Researcher: The target is a coagulation factor VIII-like protein from Amniota, possibly a single domain of it. Its sequence is: CSMPLGMESKSILNEQITASSWVDNVFATWSPFLARLNLKGRINAWRPEVDSTAEWLQVNFKKIVRVTGLITQGAKSAFTHMFVKEFSLSTSIDGQNWTSVLQHGEKQVFQGNHDYFQPVMNFLDVPFFAKYLRIHPLKWNKHIALRMEVLGCDNEQTDS
The binder is a minibinder of 63 residues, and the starting design reads: MSSSSAKKALERIEKALEKLLPIYEKAVEDGSEAAIRYFIKSFDSFVLYVLDILDEAEEAEKQ

The two are predicted to dock like this:
Amino acid sequence: CSMPLGMESKSILNEQITASSWVDNVFATWSPFLARLNLKGRINAWRPEVDSTAEWLQVNFKKIVRVTGLITQGAKSAFTHMFVKEFSLSTSIDGQNWTSVLQHGEKQVFQGNHDYFQPVMNFLDVPFFAKYLRIHPLKWNKHIALRMEVLGCDNEQTDS
Amino acid sequence: MSSSSAKKALERIEKALEKLLPIYEKAVEDGSEAAIRYFIKSFDSFVLYVLDILDEAEEAEKQ
């Protein structure tokens, strides 16, 4: 299963999307809920207050879902092209205990974007079940800016 | 762009400039990397805000 879980369609509501921080000034707010794939506008993505590897964006699916992939996209500001080049993922069932997504026993580093506009898709080797997903930027061009879509399906579609 | 639409856009830009100036002045007076970075981010956002004002004014004239 690889259905969009609702970032782009907005079936995932704004209050379900949170972050460690975001840019908020008198002229613009780069809110977490703007991290929606293909969102239009001049201020159309999430940007953390500080560009660091301690920052994260979180989606609360409100139920346990099977996650099979992630699509990421950058954004541009007035003067710069901004995008996440590499990231890791963590998941949670309870919102407090977090598990890093691993590959071969080590924290998986996903290859992200190469420009501000083209979506990049990453499928997971092993799908995971989660109620909460965090994306953790590791490398970026100029500034962290993120739009995304999460791919998966409802938990009931488990095959074994 | 109509005169009324242009005057409204100019008024909005003027108010935005009034908000930007103290941020610039604080960056100069403070001199810290944090204050300077805050001004740079604010100026970038200001440009995007102004571009939206101009787009809205142009759309208003077409309607």
């Amino acid at each position: 299963c690889s259905m969009p879980l609702g970032m782009e369609s907005k079936s995932i509501l704004n209050e379900q999307i949170t972050a460690s921080s975001w840019v908020d000034n008198v002229f613009a707010t780069w809110s977490p809920f703007l991290a929606r794939l293909n969102l239009k506008g001049r201020i159309n993505a999430w940007r953390p207050e500080v560009d660091s590897t301690a920052e994260w964006l979180q989606v609360n699916f409100k139920k346990i879902v099977r996650v099979t992939g992630l699509i990421t996209q950058g954004a541009k500001s007035a003067f710069t092209h901004m995008f996440v080049k590499e990231f890791s993922l963590s998941t949670s069932i309870d919102g407090q205990n977090w598990t890093s997504v691993l590959q071969h026993g080590e924290k998986q580093v996903f290859q992200g974007n190469h420009d501000y506009f083209q979506p990049v898709m990453n499928f997971l080797d092993v799908p995971f079940f989660a109620k909460y997903l965090r994306i953790h930027p590791l490398k970026w061009n100029k500034h962290i800016a993120l739009r995304m879509e999460v791919l998966g399906c409802d938990n009931e579609q488990t095959d074994s | 762009m109509s005169s009324s639409s242009a005057k409204k856009a100019l008024e909005r830009i003027e108010k935005a400039l009034e908000k930007l100036l103290p941020i610039y002045e604080k960056a100069v007076e403070d001199g810290s990397e944090a204050a300077i970075r805050y001004f740079i981010k604010s100026f970038d956002s200001f440009v995007l805000y102004v571009l939206d004002i101009l787009d809205e004014a142009e759309e208003a004239e077409k309607q």
How does it sit?

Modeller: Two binder helices lie against a group of target loops. Helix 2 does most of the work. Near its start, the binder's Y38, S42, S45, F46 and Y49 lie by the target's N25 and F27, with help from A16, K19 and L20 on helix 1. Further over, F43, D44 and V47 meet A78 and F79, and D44 also hydrogen-bonds to S77. L48 rests on W30, R42, S77 and A78, while D52 and D55 form salt bridges with R42. No one has measured binding here; the structures and the effects I describe are all output from a structure prediction model.

Researcher: Take a first mutant of that design, the current lead: D44R, L48M and D55E together. D44 bonds to S77 and to the backbone of A78 and F79, L48 covers the W30 and R42 patch, and D55 pairs with R42. Any binding benefit from the trio?

Modeller: None predicted. It's a large liability, so the starting design remains the lead. The model finds no reliable placement for the mutant, so no new contacts can be read. A likely factor is that D44R brings positive charge towards a surface that already holds the target's R42 and R47, though three mutations together can't be separated.

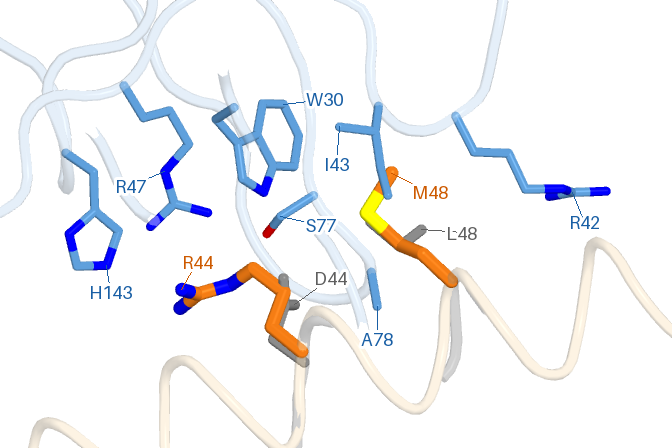
D44R and L48M laid onto the earlier design's pose, near the target's R42, R47, S77 and A78; the old side chains are gray, the new ones orange and the target's residues blue. Only one of the repeated predictions is pictured each time, with dashes for its possible hydrogen bonds; only those that persist from model to model count as bonds in the text.

Researcher: Next, Y38H, K41L and D55L. Y38 lies on N25, K41 hydrogen-bonds to the backbone of E49, and D55 has its salt bridge with R42. I would like to ask whether this set is bad news for binding.

Modeller: Yes, bad news by prediction, and the lead doesn't change. The new side chains have no dependable position. Leucine at 55 can't form a salt bridge with R42, which probably hurts, but the shares of the other two are unknown.

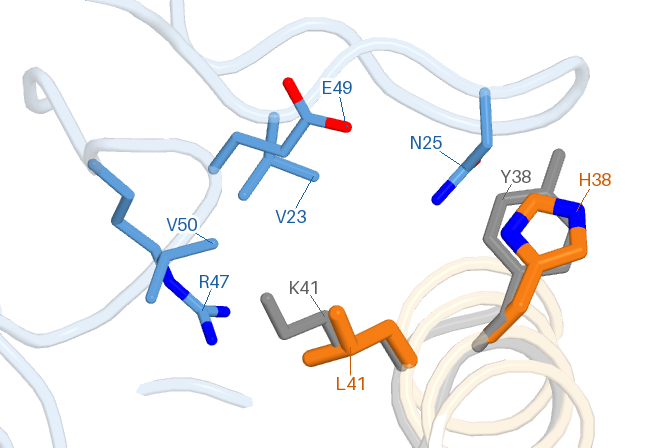
Y38H and K41L, with the target's V23, N25, R47 and E49 nearby.

Researcher: Now K7R, S45D and L48F. K7 has no steady contact with the target, S45 bonds to N25 and rests on F27, and L48 sits on W30, R42, S77 and A78. What does this mutant do to binding?

Modeller: It strengthens predicted binding by a wide margin, so all three mutations carry forward into a new lead. F48 keeps the old leucine's contacts and adds I43 and K76. D45 hydrogen-bonds to both N25 and W30, and packs against N25 and A28. R7 still touches nothing steadily. L51's backbone also gains a hydrogen bond to R42, while K41 now lies close to R47, a like charge. The larger aromatic side chain at 48 probably helps by covering more surface, though the gain belongs to the set.

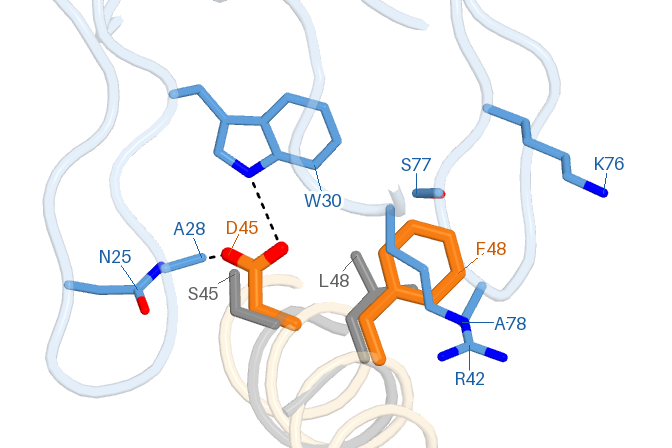
S45D and L48F, with the target's N25, W30, R42, K76 and A78.

Researcher: On that lead, S42I, D44T and V47I. S42 only grazes F27, D44 bonds to S77 and the backbone of A78, and V47 lies against A78 and F79. What happens to binding in this mutant?

Modeller: It likely goes down, and the predicted drop is large. The lead stands. The interface isn't modelled clearly enough to list replacement contacts. Threonine has no negative charge, so losing the acid at 44 may be a main cost, but the isoleucines could contribute too.

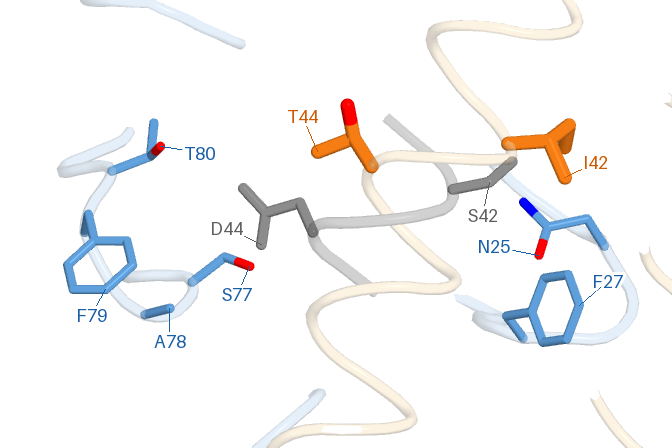
S42I and D44T, with the target's N25, F27, S77, A78 and F79.

Researcher: Then L20H, V47L and L51P. L20 packs against F27, V47 against A78 and F79, and L51 touches R42 with both its side chain and a backbone hydrogen bond. Is this combination deleterious to binding of the target?

Modeller: Yes, strongly deleterious in the predictions, and none of it is kept. Where the three new residues would settle is unclear. Proline tends to disrupt a helix when placed in its middle, so L51P is a plausible culprit, though not an isolated one.

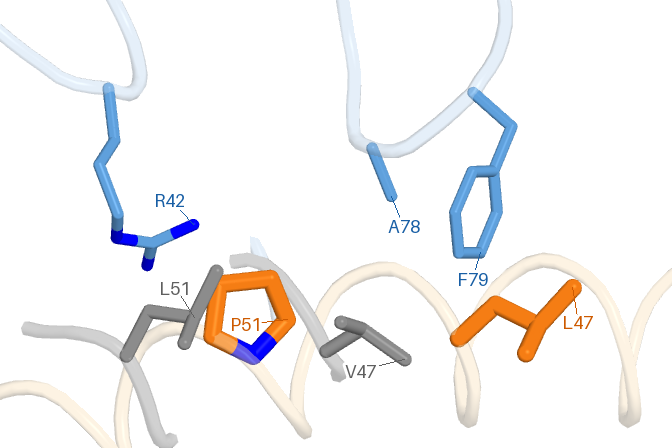
V47L and L51P, with the target's R42, A78 and F79.

Researcher: A single mutation, D55E, keeps the acid that pairs with R42. If it were adopted, would it be worth keeping for binding purposes?

Modeller: No, predicted binding declines with it, so D55 stays. E55 still forms the salt bridge with R42, but L51's backbone hydrogen bond to that same arginine disappears. Glutamate is longer than aspartate, which may shift the fit slightly; the contacts alone don't settle it.

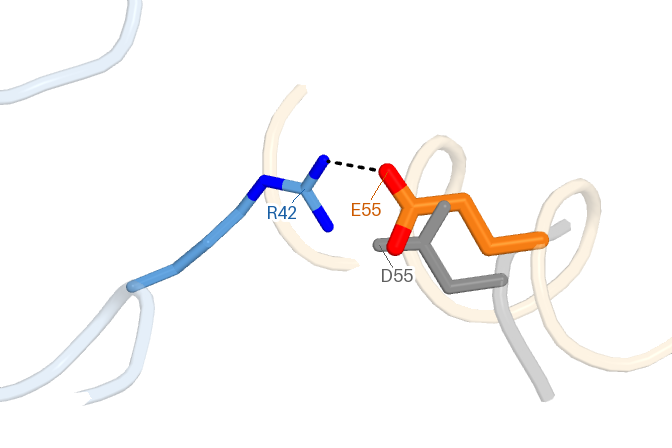
D55E beside the target's R42.

Researcher: K19I, D45S and F48L, then. K19 packs on V26 and F27, D45 bonds to N25 and W30, and F48 covers a patch from W30 and R42 to K76 and A78. Any binding benefit?

Modeller: None; it's a large predicted liability, and the lead is unchanged. I19 keeps both of K19's contacts. S45 loses the hydrogen bonds and rests on F27, while L48 no longer reaches I43 or K76. K41's bond to the backbone of E49 goes too, although D44 gains one to the backbone of F79. The smaller side chains at 45 and 48 probably give up useful contact, but K19I can't be cleared.

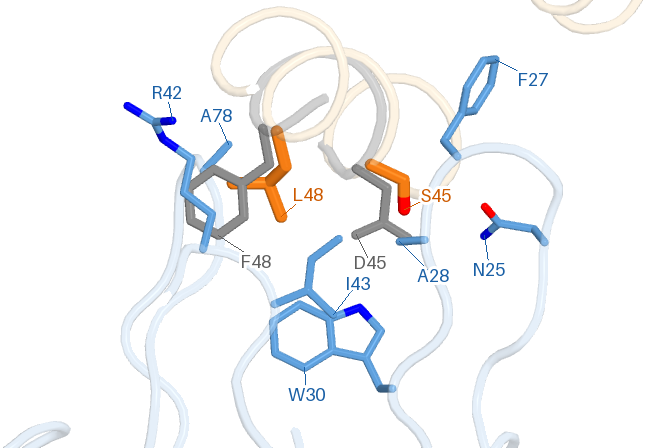
D45S and F48L, with the target's N25, F27, W30, R42 and I43.

Researcher: D44N changes one residue, the aspartate that bonds to S77 and the backbone of A78 and packs on A78 and F79. I would like to ask whether it is bad news for binding.

Modeller: Yes, very bad news as modelled, and D44 is retained. No trustworthy arrangement emerges for N44. Asparagine is nearly the same size as aspartate but neutral, so the negative charge itself seems to matter here.

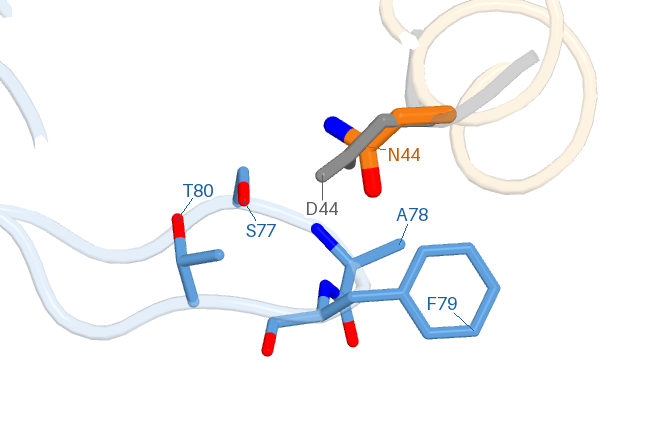
D44N laid onto the earlier design's pose, with the target's S77, A78, F79 and T80.

Researcher: D44E keeps that charge on a longer side chain. The contacts at stake are the same: S77, A78 and F79. What does it do to binding?

Modeller: It weakens predicted binding, though less severely than D44N, and the lead still has D44. E44 packs on F79 but loses its hydrogen bonds and its contact with A78. V47 also comes away from F79, and K41 is no longer close to R47. The extra length probably suits this spot poorly in the present surroundings, even with the charge preserved.

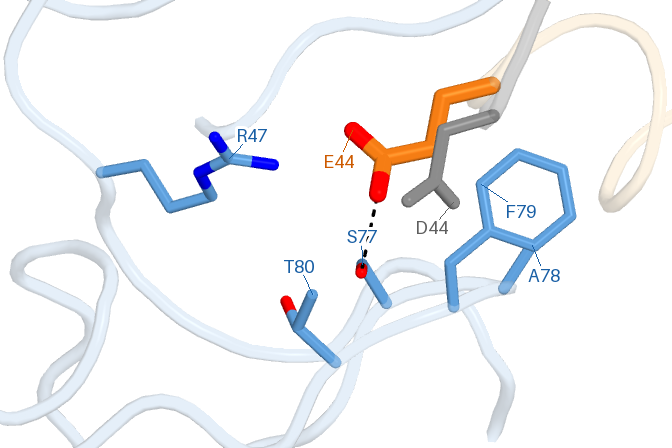
D44E, with the target's R47, S77, A78 and F79.

Researcher: Next, L20I, K41R and F46Q. L20 and F46 both pack against F27. K41 touches V23 and bonds to the backbone of E49, but has R47 close by. What happens to binding in this mutant?

Modeller: It likely goes down, by a large predicted amount, and the lead holds. The mutant's contacts can't be read with any certainty. F46Q swaps an aromatic side chain for a polar one against the target's F27, a likely cost, but the other two mutations may share the blame.

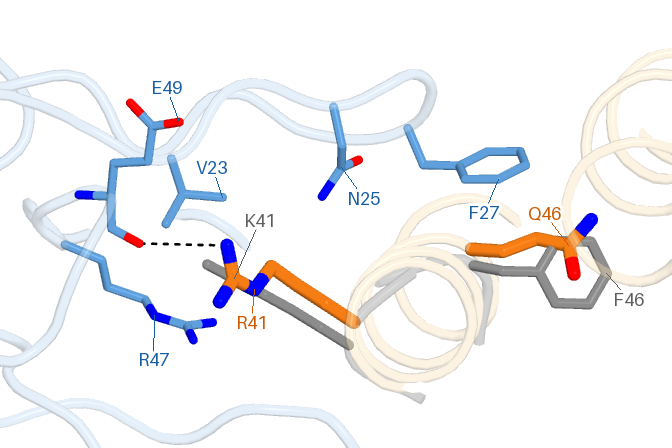
K41R and F46Q, with the target's V23, N25, F27, R47 and E49.

Researcher: F48K alone replaces the phenylalanine lying across W30, R42, I43, K76, S77 and A78. Is it deleterious to binding of the target?

Modeller: Yes, highly deleterious by prediction, so F48 remains. The model is unsure where K48 would go. Lysine brings a positive charge towards the target's R42 and K76, which probably repel it.

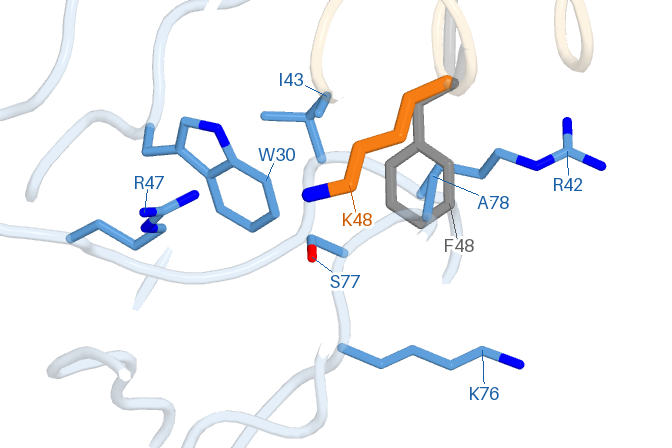
F48K laid onto the earlier design's pose, with the target's W30, R42, I43 and K76.

Researcher: Consider A16L, L20E and S42A. All three old residues face F27: L20 packs on it, while A16 and S42 make only light contact. If this set were adopted, would it be worth keeping for binding purposes?

Modeller: No, predicted binding declines sharply with it, and the lead keeps all three original residues. The new contacts are unresolved. L20E puts a charge where a greasy side chain met an aromatic one, a probable penalty, though the set doesn't isolate it.

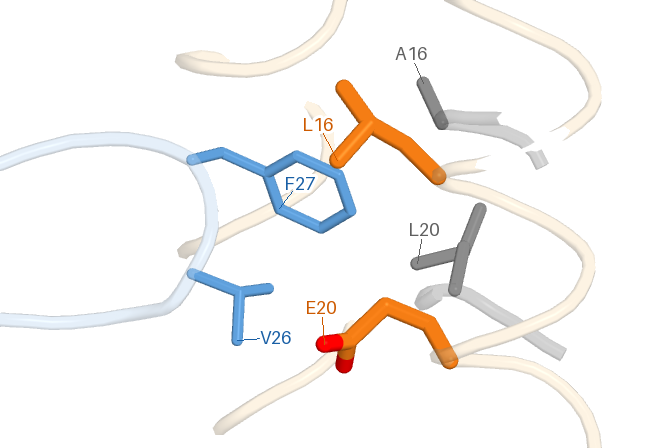
A16L and L20E laid onto the earlier design's pose, with the target's V26 and F27.

Researcher: What about bulk in that region: A16Y and L20W, plus L51W? A16 and L20 face F27, and L51 contacts R42 through its side chain and backbone. Any binding benefit?

Modeller: No benefit, but a large predicted liability, so nothing carries over. The pose is too uncertain to assign contacts. Three much larger side chains probably crowd a close-fitting surface, and which one matters most is unknown.

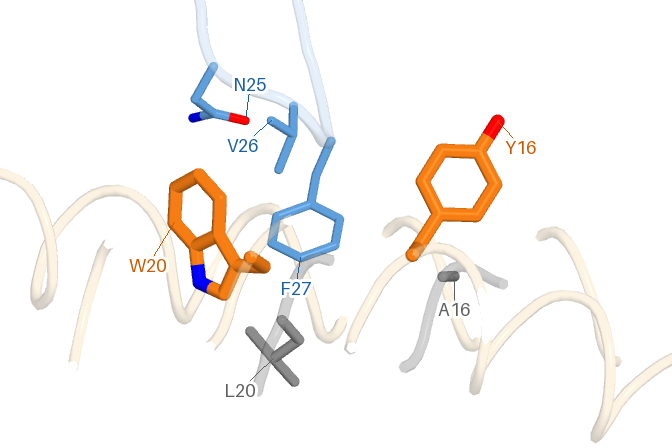
A16Y and L20W, with the target's N25, V26 and F27.

Researcher: D45E, F48W and D52F. D45 bonds to N25 and W30, F48 covers the patch around R42, and D52 has a salt bridge with R42. I would like to ask whether these are bad news for binding.

Modeller: Yes, together they are predicted to be very bad news, and the lead doesn't move. No clear set of contacts replaces the old one. Phenylalanine can't form D52's salt bridge with R42, which likely costs something, but the result says little about F48W or D45E alone.

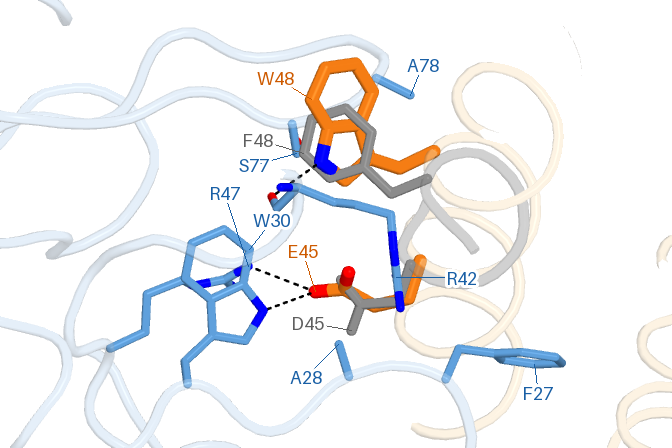
D45E and F48W, with the target's F27, A28, W30, R42 and A78.

Researcher: K41I is a single mutation. K41 packs on V23 and bonds to the backbone of E49, yet lies close to the like-charged R47. What does it do to binding?

Modeller: It strengthens predicted binding, and I41 joins the lead. I41 still packs on V23 but gives up the bond to E49, and L51's backbone bond to R42 is lost as well. In exchange, Y38 packs on N25, and D44 adds packing on S77 and a bond to the backbone of F79. Removing a positive charge from beside R47 is the likely reason.

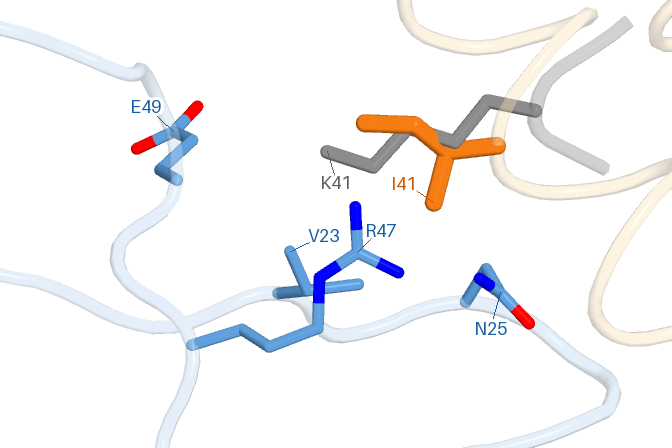
K41I, with the target's V23, N25, R47 and E49.

Researcher: On the I41 lead, E11K, D44E and Y49H. E11 has no steady target contact, D44 bonds to S77 and the backbone of A78 and F79, and Y49 packs on F27. What happens to binding?

Modeller: It likely goes up, so this mutant becomes the current lead with all three mutations. E44 gives up D44's hydrogen bonds but forms a salt bridge with R47 and still packs on F79. H49 stays on F27, and K11 touches nothing steadily. D45 loses its packing on N25, and F48 its contact with K76. D44E fared worse alone when K41 was present; with I41 there, glutamate may be freer to pair with R47. The set doesn't prove that.

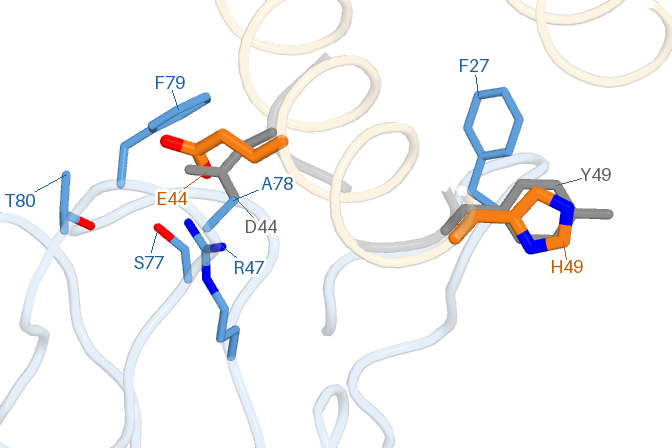
D44E and Y49H, with the target's F27, R47, S77 and F79.

Researcher: Y38A, F43L and F48L trim three aromatic residues. Y38 packs on N25, F43 on F79, and F48 on W30, R42, I43, S77 and A78. Is that deleterious to binding of the target?

Modeller: Yes, deleterious by prediction, and the lead keeps its aromatics. A38 and L43 make no steady contact, and L48 loses W30. E44 trades its salt bridge with R47 for hydrogen bonds to S77, T80 and the backbone of F79, while S42 leaves N25. The smaller side chains probably cover too little surface, and the new bonds don't make up for it.

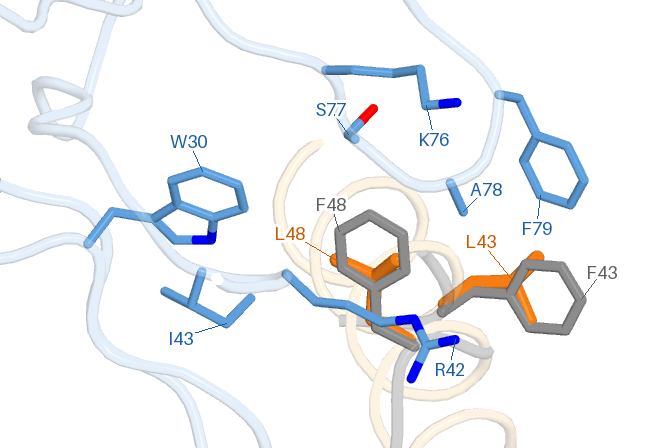
F43L and F48L, with the target's W30, R42, I43, A78 and F79.

Researcher: K19L, D45S and F46L. K19 and F46 pack on F27, while D45 bonds to N25 and W30 and packs on A28. If adopted, would this mutant be worth keeping for binding purposes?

Modeller: No, predicted binding falls steeply with it, and the lead stays as it is. L19 and L46 still pack on F27. S45 keeps the bond to N25 and reaches F27, but loses W30 and A28. S42 moves onto F27, E44 gains contacts with S77, and I41 leaves V23. Serine lacks aspartate's charge and reach, a plausible part of the loss, though the mutations aren't separated.

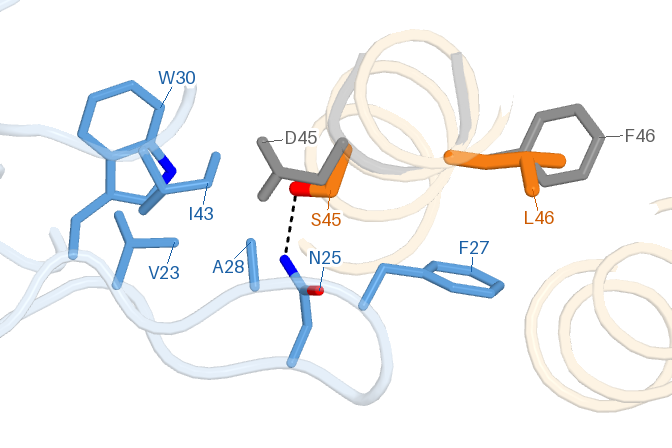
D45S and F46L, with the target's N25, F27, A28 and W30.

Researcher: Which design is the overall best, then?

Modeller: The lead from the E11K, D44E and Y49H mutant, predicted to be far better than the start. It also carries K7R, K41I, S45D and L48F. Its sequence is: MSSSSARKALKRIEKALEKLLPIYEKAVEDGSEAAIRYFIISFEDFVFHVLDILDEAEEAEKQ

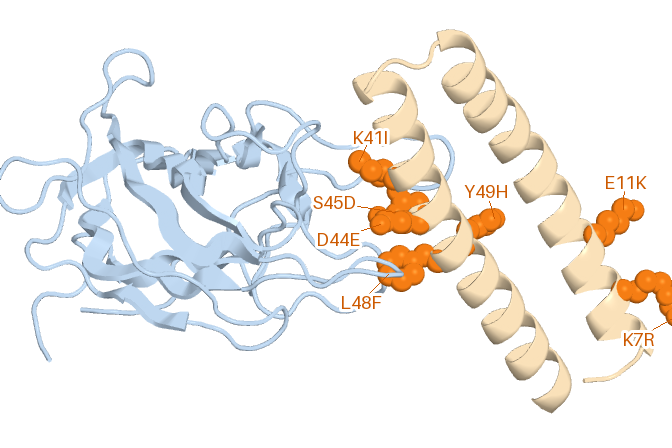
The whole final complex, target pale blue and binder pale orange, with the side chains that differ from the start as orange spheres.

Researcher: What does this target want from a binder?

Modeller: The predictions favor a helix with greasy and acidic residues in the right places. Position 48 wants a large aromatic: phenylalanine came in with a much better set, and lysine alone did great harm. Position 44 wants an acid, since neutral asparagine alone was costly. Whether aspartate or glutamate is better seems to depend on the neighbors, with glutamate favored only in a set built on I41.

Positions 52 and 55 offer acids to the target's R42. At 55, aspartate is favored over glutamate; the evidence at 52 comes only from a combined mutant. Aspartate at 45 looks useful for reaching N25 and W30, and both sets that returned it to serine lost, again in company. At 41, isoleucine is favored over lysine.

Around the target's F27, keep L20 and F46 greasy and A16 small, though those lessons also rest on grouped mutations. Avoid adding positive charge near R42, R47 and K76, and be wary of proline in helix 2. The contacts don't explain what K7R or E11K contribute, if anything.